# A nanobody against a putative excise

The target is a putative excise from a viral metagenome, possibly just one domain of it.

Target sequence: MGTDRKNWKIIKASSERNLKLFQVAECIGMTAPTFNRSINGKRPFTIDEKRSLSKLFRIPQKKLFAADNENE

Starting nanobody, numbered sequentially along the chain: QVQLQESGGGLVQAGDSLRLSCAASGRTIDDLIVGWFRQAPGKEREFVAASFLAERYADSVKGRFTISRNNAKNTVYLQMNSLKPEDTAVYYCVAVENPLLFLDLEPEDVDYWGQGTQVTVSS

The two are predicted to dock like this:
Amino acid sequence: MGTDRKNWKIIKASSERNLKLFQVAECIGMTAPTFNRSINGKRPFTIDEKRSLSKLFRIPQKKLFAADNENE
Amino acid sequence: QVQLQESGGGLVQAGDSLRLSCAASGRTIDDLIVGWFRQAPGKEREFVAASFLAERYADSVKGRFTISRNNAKNTVYLQMNSLKPEDTAVYYCVAVENPLLFLDLEPEDVDYWGQGTQVTVSS
């Protein structure tokens, strides 16, 4: 489940920290609909949004937004 | 270690504005939740506002208070407008290391407390 989702690393990081996606959106100042569009690949995250997610999860931006060619 | 020092408190009349400042030292605040708690006489410390990647406010101050930060100056501000006697309290600048606590801050979650600055609002 989720192999078709564009941003599965963000979903994984959220789940590991016991955060719902709408809570992640709230932590970084995004509305839930806009955040969900980005999670679903309908809207790219901006550079500032990527930095915010990296800071929230304490995961380097390079790892968090790496291309989907990694072992998972 | 982070040291926090508040300033800007004082005695004002209902309806007045006041701006609190908090100078941080020891490390940069860029990766910290920073914010304000307050304690009225005989009451427990209560959350007022926090800033990290977004801002949050207690319901009792929404629309009247604005938190901001200047990371270059390592300083946090609280602009308090339309002050009420119920806002009378000691205001504490706070910092929290764990970003996951941003949505639900309790006094027990605070890693660093300032000394406090008194705000008194007369009717």

Every structure and binding effect here is a model's prediction, and none is an experimental finding.

## Around the three binding loops

We begin with T28S in the binder's CDR1, where the threonine makes no lasting contact with the target. Introduced into this binder, the change has essentially no predicted effect on binding. Serine makes no contact either, so the lost methyl group probably matters little. The starting sequence remains the parent, the best design so far, on which we build.

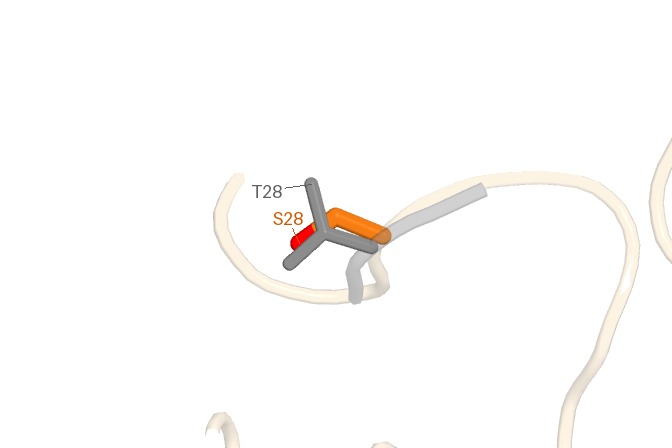
T28S, with no target residue near enough to draw; close-ups show old side chains in gray, new ones in orange and target residues in blue. Throughout, dashed lines are the polar contacts of just the one model drawn; the description keeps to bonds found in a majority of the models.

Next we examine E97V+N98S in CDR3. E97 has a backbone hydrogen bond with target R58, which N98 only grazes. Predicted binding falls sharply. The model cannot place this design with confidence, so we have no new contacts to read. The loop may lose its shape beside that arginine, through either change.

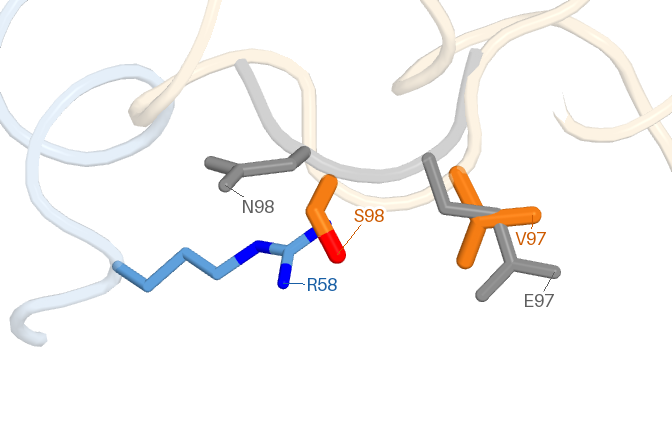
E97V+N98S beside target R58, with the variant laid onto the parent's pose.

Now take L53H+F102L. L53, in CDR2, packs against target I28, S52, K55 and L56, while F102, in CDR3, rests on target C27. The prediction is a large impairment, with no reliable docking. A polar ring may suit that largely greasy patch poorly, and leucine may not fill in for phenylalanine, but we cannot separate the two.

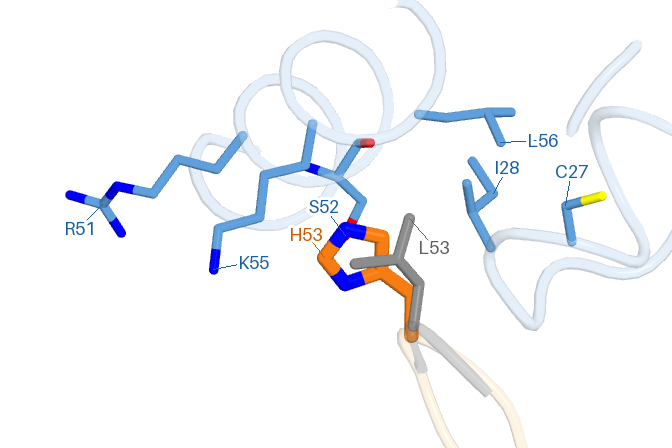
L53H among target C27, I28, R51, S52, K55 and L56, with the variant laid onto the parent's pose.

In D30S+A54K, we replace a CDR1 aspartate that brushes target K55 and a CDR2 alanine that lightly touches target E26, C27, I28 and G29. Together, these changes greatly impair predicted binding. The position of the binder becomes uncertain. Perhaps lysine is too long for the alanine's space, although the serine could contribute too.

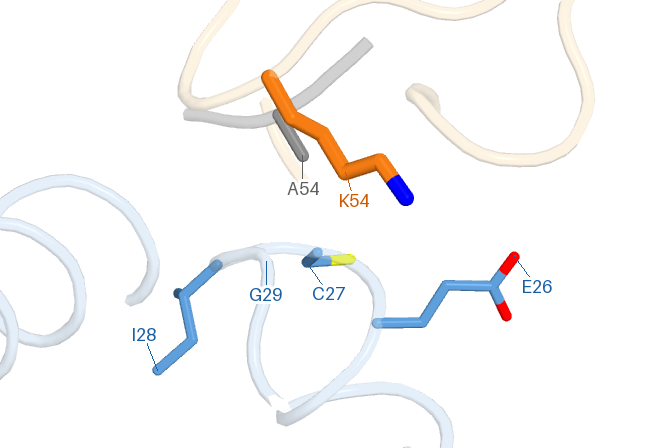
A54K beside target E26, C27, I28 and G29.

## CDR3 and its partners in CDR1

Here we examine T28S+E106R. Neither T28 nor E106, in CDR3, holds a steady contact with the target. Predicted binding is enhanced, and this design becomes the parent. Since T28S alone is neutral, the charge reversal at 106 is the likelier cause. Neither new residue engages the target, though, so the contacts offer no explanation.

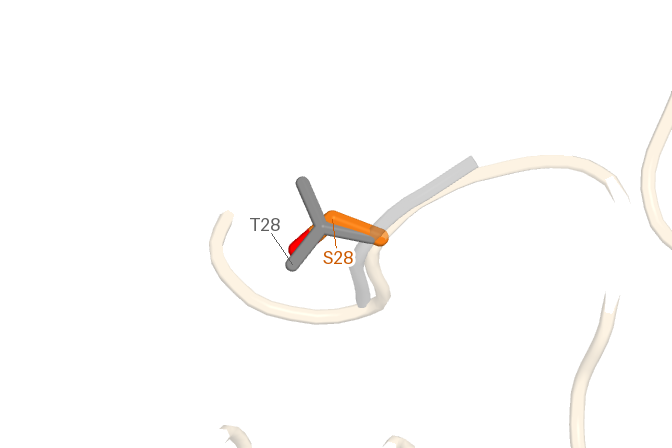
T28S, with no target residue within drawing range.

Consider D31Y+L100I. In CDR1, D31 forms a salt bridge with target K55; in CDR3, L100 lies against target R17. The predicted verdict is an impairment. Y31 packs on K55 and has a backbone hydrogen bond with target R58, I100 reaches target L19 as well as R17, and binder F52 picks up target L56. But the salt bridge is gone, as is a backbone hydrogen bond between binder D30 and K55. The added packing may not repay those losses.

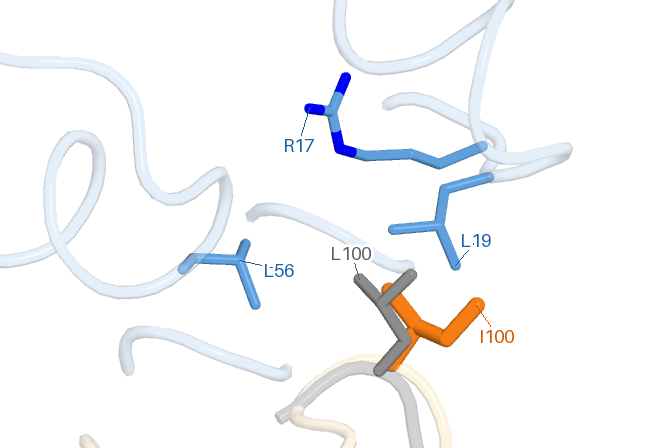
L100I with target R17, L19 and L56.

L105I changes a CDR3 leucine that has no persistent contact with the target. In this binder, it improves predicted binding, and we carry it forward. Isoleucine stays clear of the target too. Its branch sits closer to the backbone and might steady the loop, but that is a guess the contacts cannot confirm.

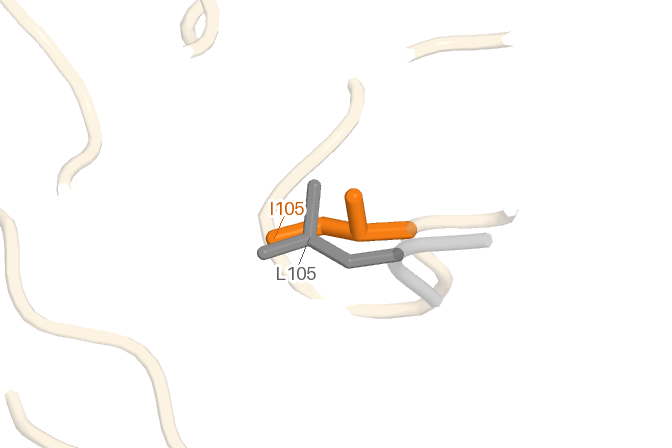
L105I, with no target residue close enough to show.

We turn to D30K+L103F. In the parent, D30 has both a salt bridge and a backbone hydrogen bond with target K55, and L103, in CDR3, lies across target Q23, E26 and C27. Modelled binding is greatly diminished, and no dependable pose emerges. Lysine would bring a positive charge up to K55, and phenylalanine might crowd the target's helix. Either could be responsible.

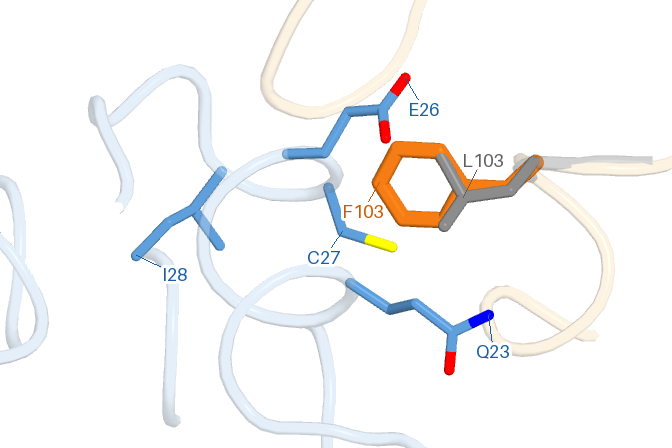
L103F against target Q23, E26, C27 and I28, with the variant laid onto the parent's pose.

N98D+I105L alters two CDR3 residues that lack steady target contacts in the parent. We get a predicted impairment. D98 only skims target R58, with no salt bridge, and L105 remains out of contact. Undoing the helpful L105I could account for the decline, so we learn little about the aspartate. The parent keeps I105.

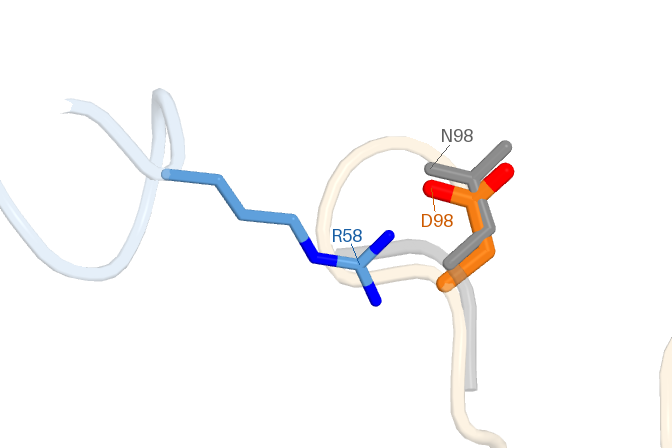
N98D near target R58.

With L100A+L103A, we shorten the leucine on target R17 and the leucine on target Q23, E26 and C27. Introducing both severely impairs predicted binding. The pose shifts: A100 has a backbone hydrogen bond with Q23, and of the leucine's partners A103 keeps only E26. Binder D31 trades its salt bridge with target K55 for one with target R58, and binder F52 settles on target C27 and L56. Binder D30 loses its hydrogen bond with K55, and binder L53 leaves target S52. One or both leucines probably hold the binder in register.

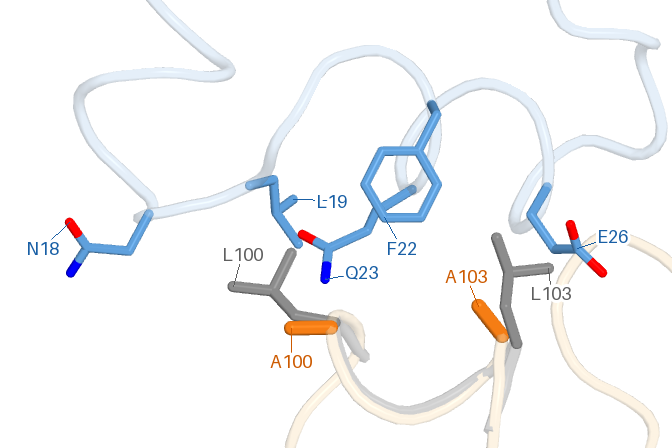
L100A+L103A near target N18, L19, F22, Q23 and E26, with the parent laid onto the new pose.

## CDR2 and the length of CDR3

Now we examine F52I+P99V. Binder F52, in CDR2, just reaches target K55, while P99, in CDR3, nestles against target L56 and R58. Predicted binding drops steeply, and the model finds no convincing placement. Proline both packs and restrains the backbone, and valine may not do those jobs here. Losing the aromatic ring at 52 could also matter.

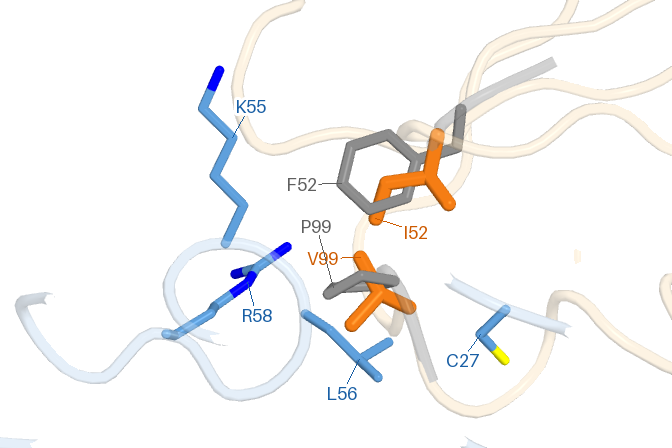
F52I+P99V with target C27, K55, L56 and R58.

D104S+D109N removes two negative charges from CDR3, at positions with no steady target contact. The prediction is an improvement, and this is our new parent. Neither replacement engages the target. As with E106R, the loop becomes less acidic, which might ease repulsion within it. The contacts do not tell us the cause, or which change matters.

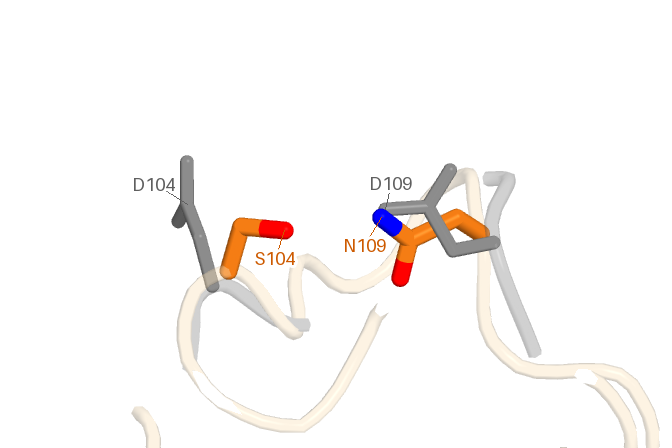
D104S+D109N, with no target residue near enough to appear.

L53G strips away the side chain that packs on target I28, S52, K55 and L56. On its own, this change greatly impairs predicted binding. Binder G53 and A54 now form backbone-to-backbone hydrogen bonds with target C27, and binder F52 meets target L56, while binder P99 loses target R58. Those new bonds apparently cannot replace the leucine's hydrophobic bulk. This fits the result with histidine and points to L53 as an anchor.

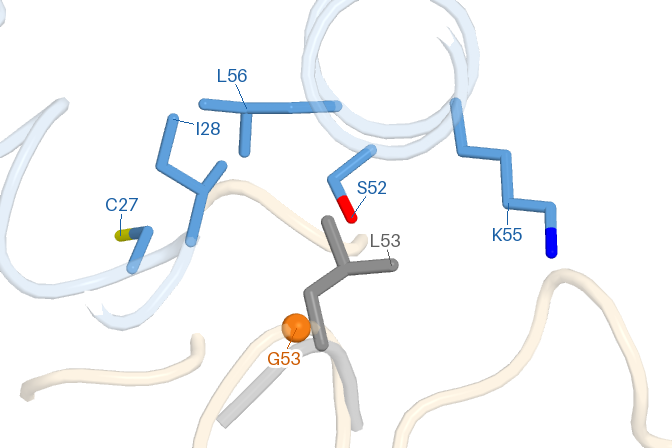
L53G with target C27, I28, S52, K55 and L56.

Our next design is E97L+P99L. E97 has its backbone hydrogen bond with target R58, and P99 sits against target L56 and R58. Computed binding is much diminished. L97 retains the hydrogen bond, but L99 only grazes target K55, L56 and R58, and binder L53 loses its packing on K55 and L56. Replacing proline may loosen the neighboring anchor as well, though the loss of glutamate's charge remains another possible cause.

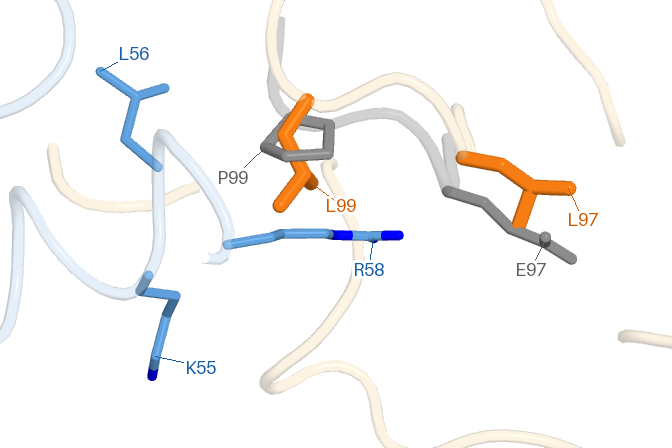
E97L+P99L beside target K55, L56 and R58.

Then comes N98G+L100H. In this parent, N98 lightly touches target R58, and L100 packs on target R17 and L56. The forecast is a large impairment. G98 has no steady contact, and H100 keeps R17 but loses L56. Glycine may make the loop too flexible, or histidine may sit poorly beside the arginine; this pair cannot tell us which.

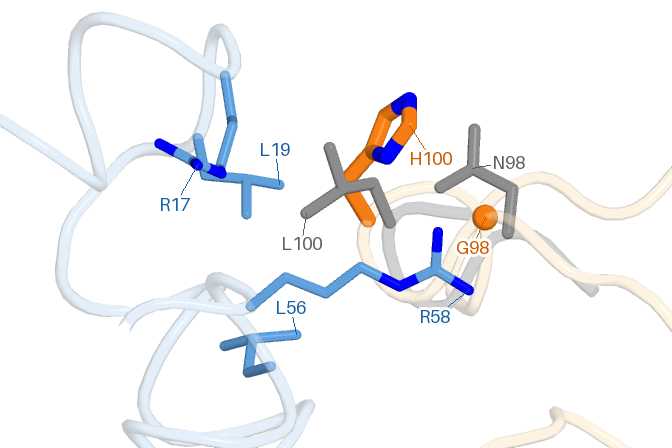
N98G+L100H with target R17, L19, L56 and R58.

## Facing target K55, R17 and C27

D31E+L100A lengthens the aspartate, which by now only brushes target K55, and shortens the leucine on target R17 and L56. Introduced together, they leave predicted binding about the same, and the parent stands. E31 has a backbone hydrogen bond with target R58, and A100 still touches R17. So losing L56 at this position is tolerable, at least alongside E31. That casts suspicion on L103A in the earlier double alanine design, although the parents differ.

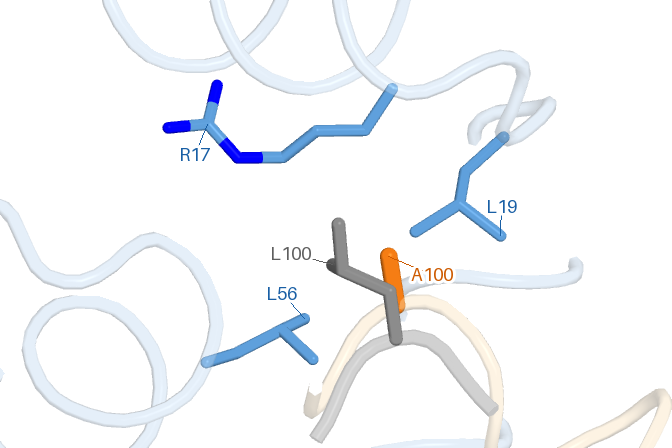
L100A near target R17, L19 and L56.

Here we examine D30L, at the aspartate with a salt bridge and a backbone hydrogen bond to target K55. Predicted binding is essentially unaffected, and we keep the aspartate. Leucine preserves the hydrogen bond and gives up the salt bridge, which suggests that the charge pair is dispensable. The earlier losses with serine and lysine here may therefore owe much to their partners, A54K and L103F.

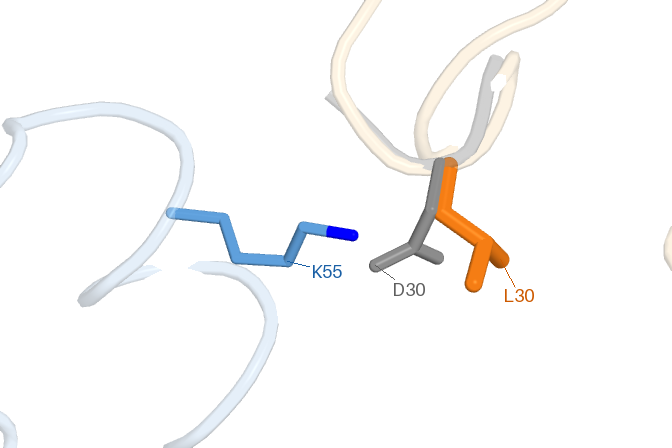
D30L beside target K55.

F102I replaces the aromatic ring that rests on target C27. The predicted result is a large impairment. Isoleucine still packs on C27, so the list of contacts alone does not explain it. A broad, flat ring probably covers this surface, or supports the loop, better than a branched chain does. That would also fit the earlier design carrying F102L.

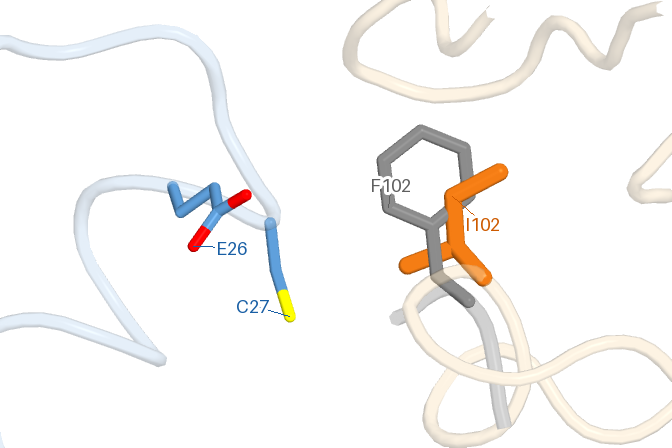
F102I next to target E26 and C27.

## The interface as a whole

The best design carries T28S+D104S+L105I+E106R+D109N. Its predicted binding is far better than that of the starting nanobody, and its interface is modelled with confidence.

Final sequence: QVQLQESGGGLVQAGDSLRLSCAASGRSIDDLIVGWFRQAPGKEREFVAASFLAERYADSVKGRFTISRNNAKNTVYLQMNSLKPEDTAVYYCVAVENPLLFLSIRPENVDYWGQGTQVTVSS

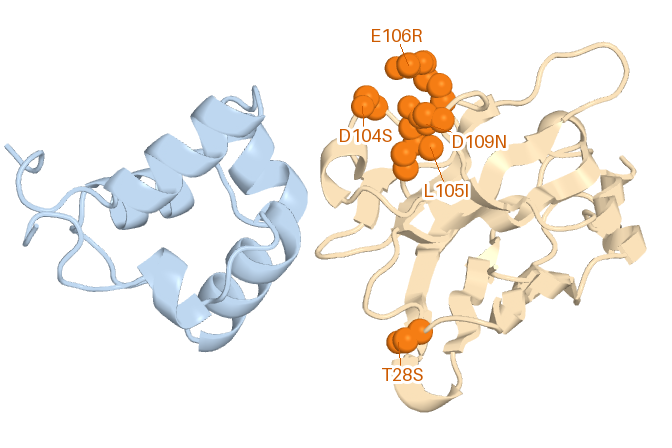
The final complex, with the target in pale blue, the binder in pale orange and side chains that differ from the start as orange spheres.

So what does this target want? The predictions favor hydrophobic side chains of particular shapes against the helical surfaces around its C27, I28 and L56. The clearest cases, each tested by a single change, are binder L53, spanning target I28, S52, K55 and L56, and the ring of binder F102 on target C27. Paired changes also argue, less directly, for binder P99 against target L56 and R58, binder L103 across target Q23, E26 and C27, and a small residue at binder 54 beside target I28.

Around that core, the favored design has backbone hydrogen bonds between binder 30 and target K55 and between binder 97 and target R58. Position 30 accepts leucine as well as aspartate, and position 100, on target R17, accepts alanine when paired with D31E. Binder R27 lies near the like-charged target R58, but no design tests that pairing.

The predicted gains all come from residues without steady target contacts, through isoleucine at binder 105 and a less acidic CDR3. The predictions thus favor keeping the core and tuning the loop around it, while avoiding a stripped-down side chain at 53, an aliphatic one at 102 and, more tentatively, added bulk at 54, a resized residue at 103 or the loss of proline at 99.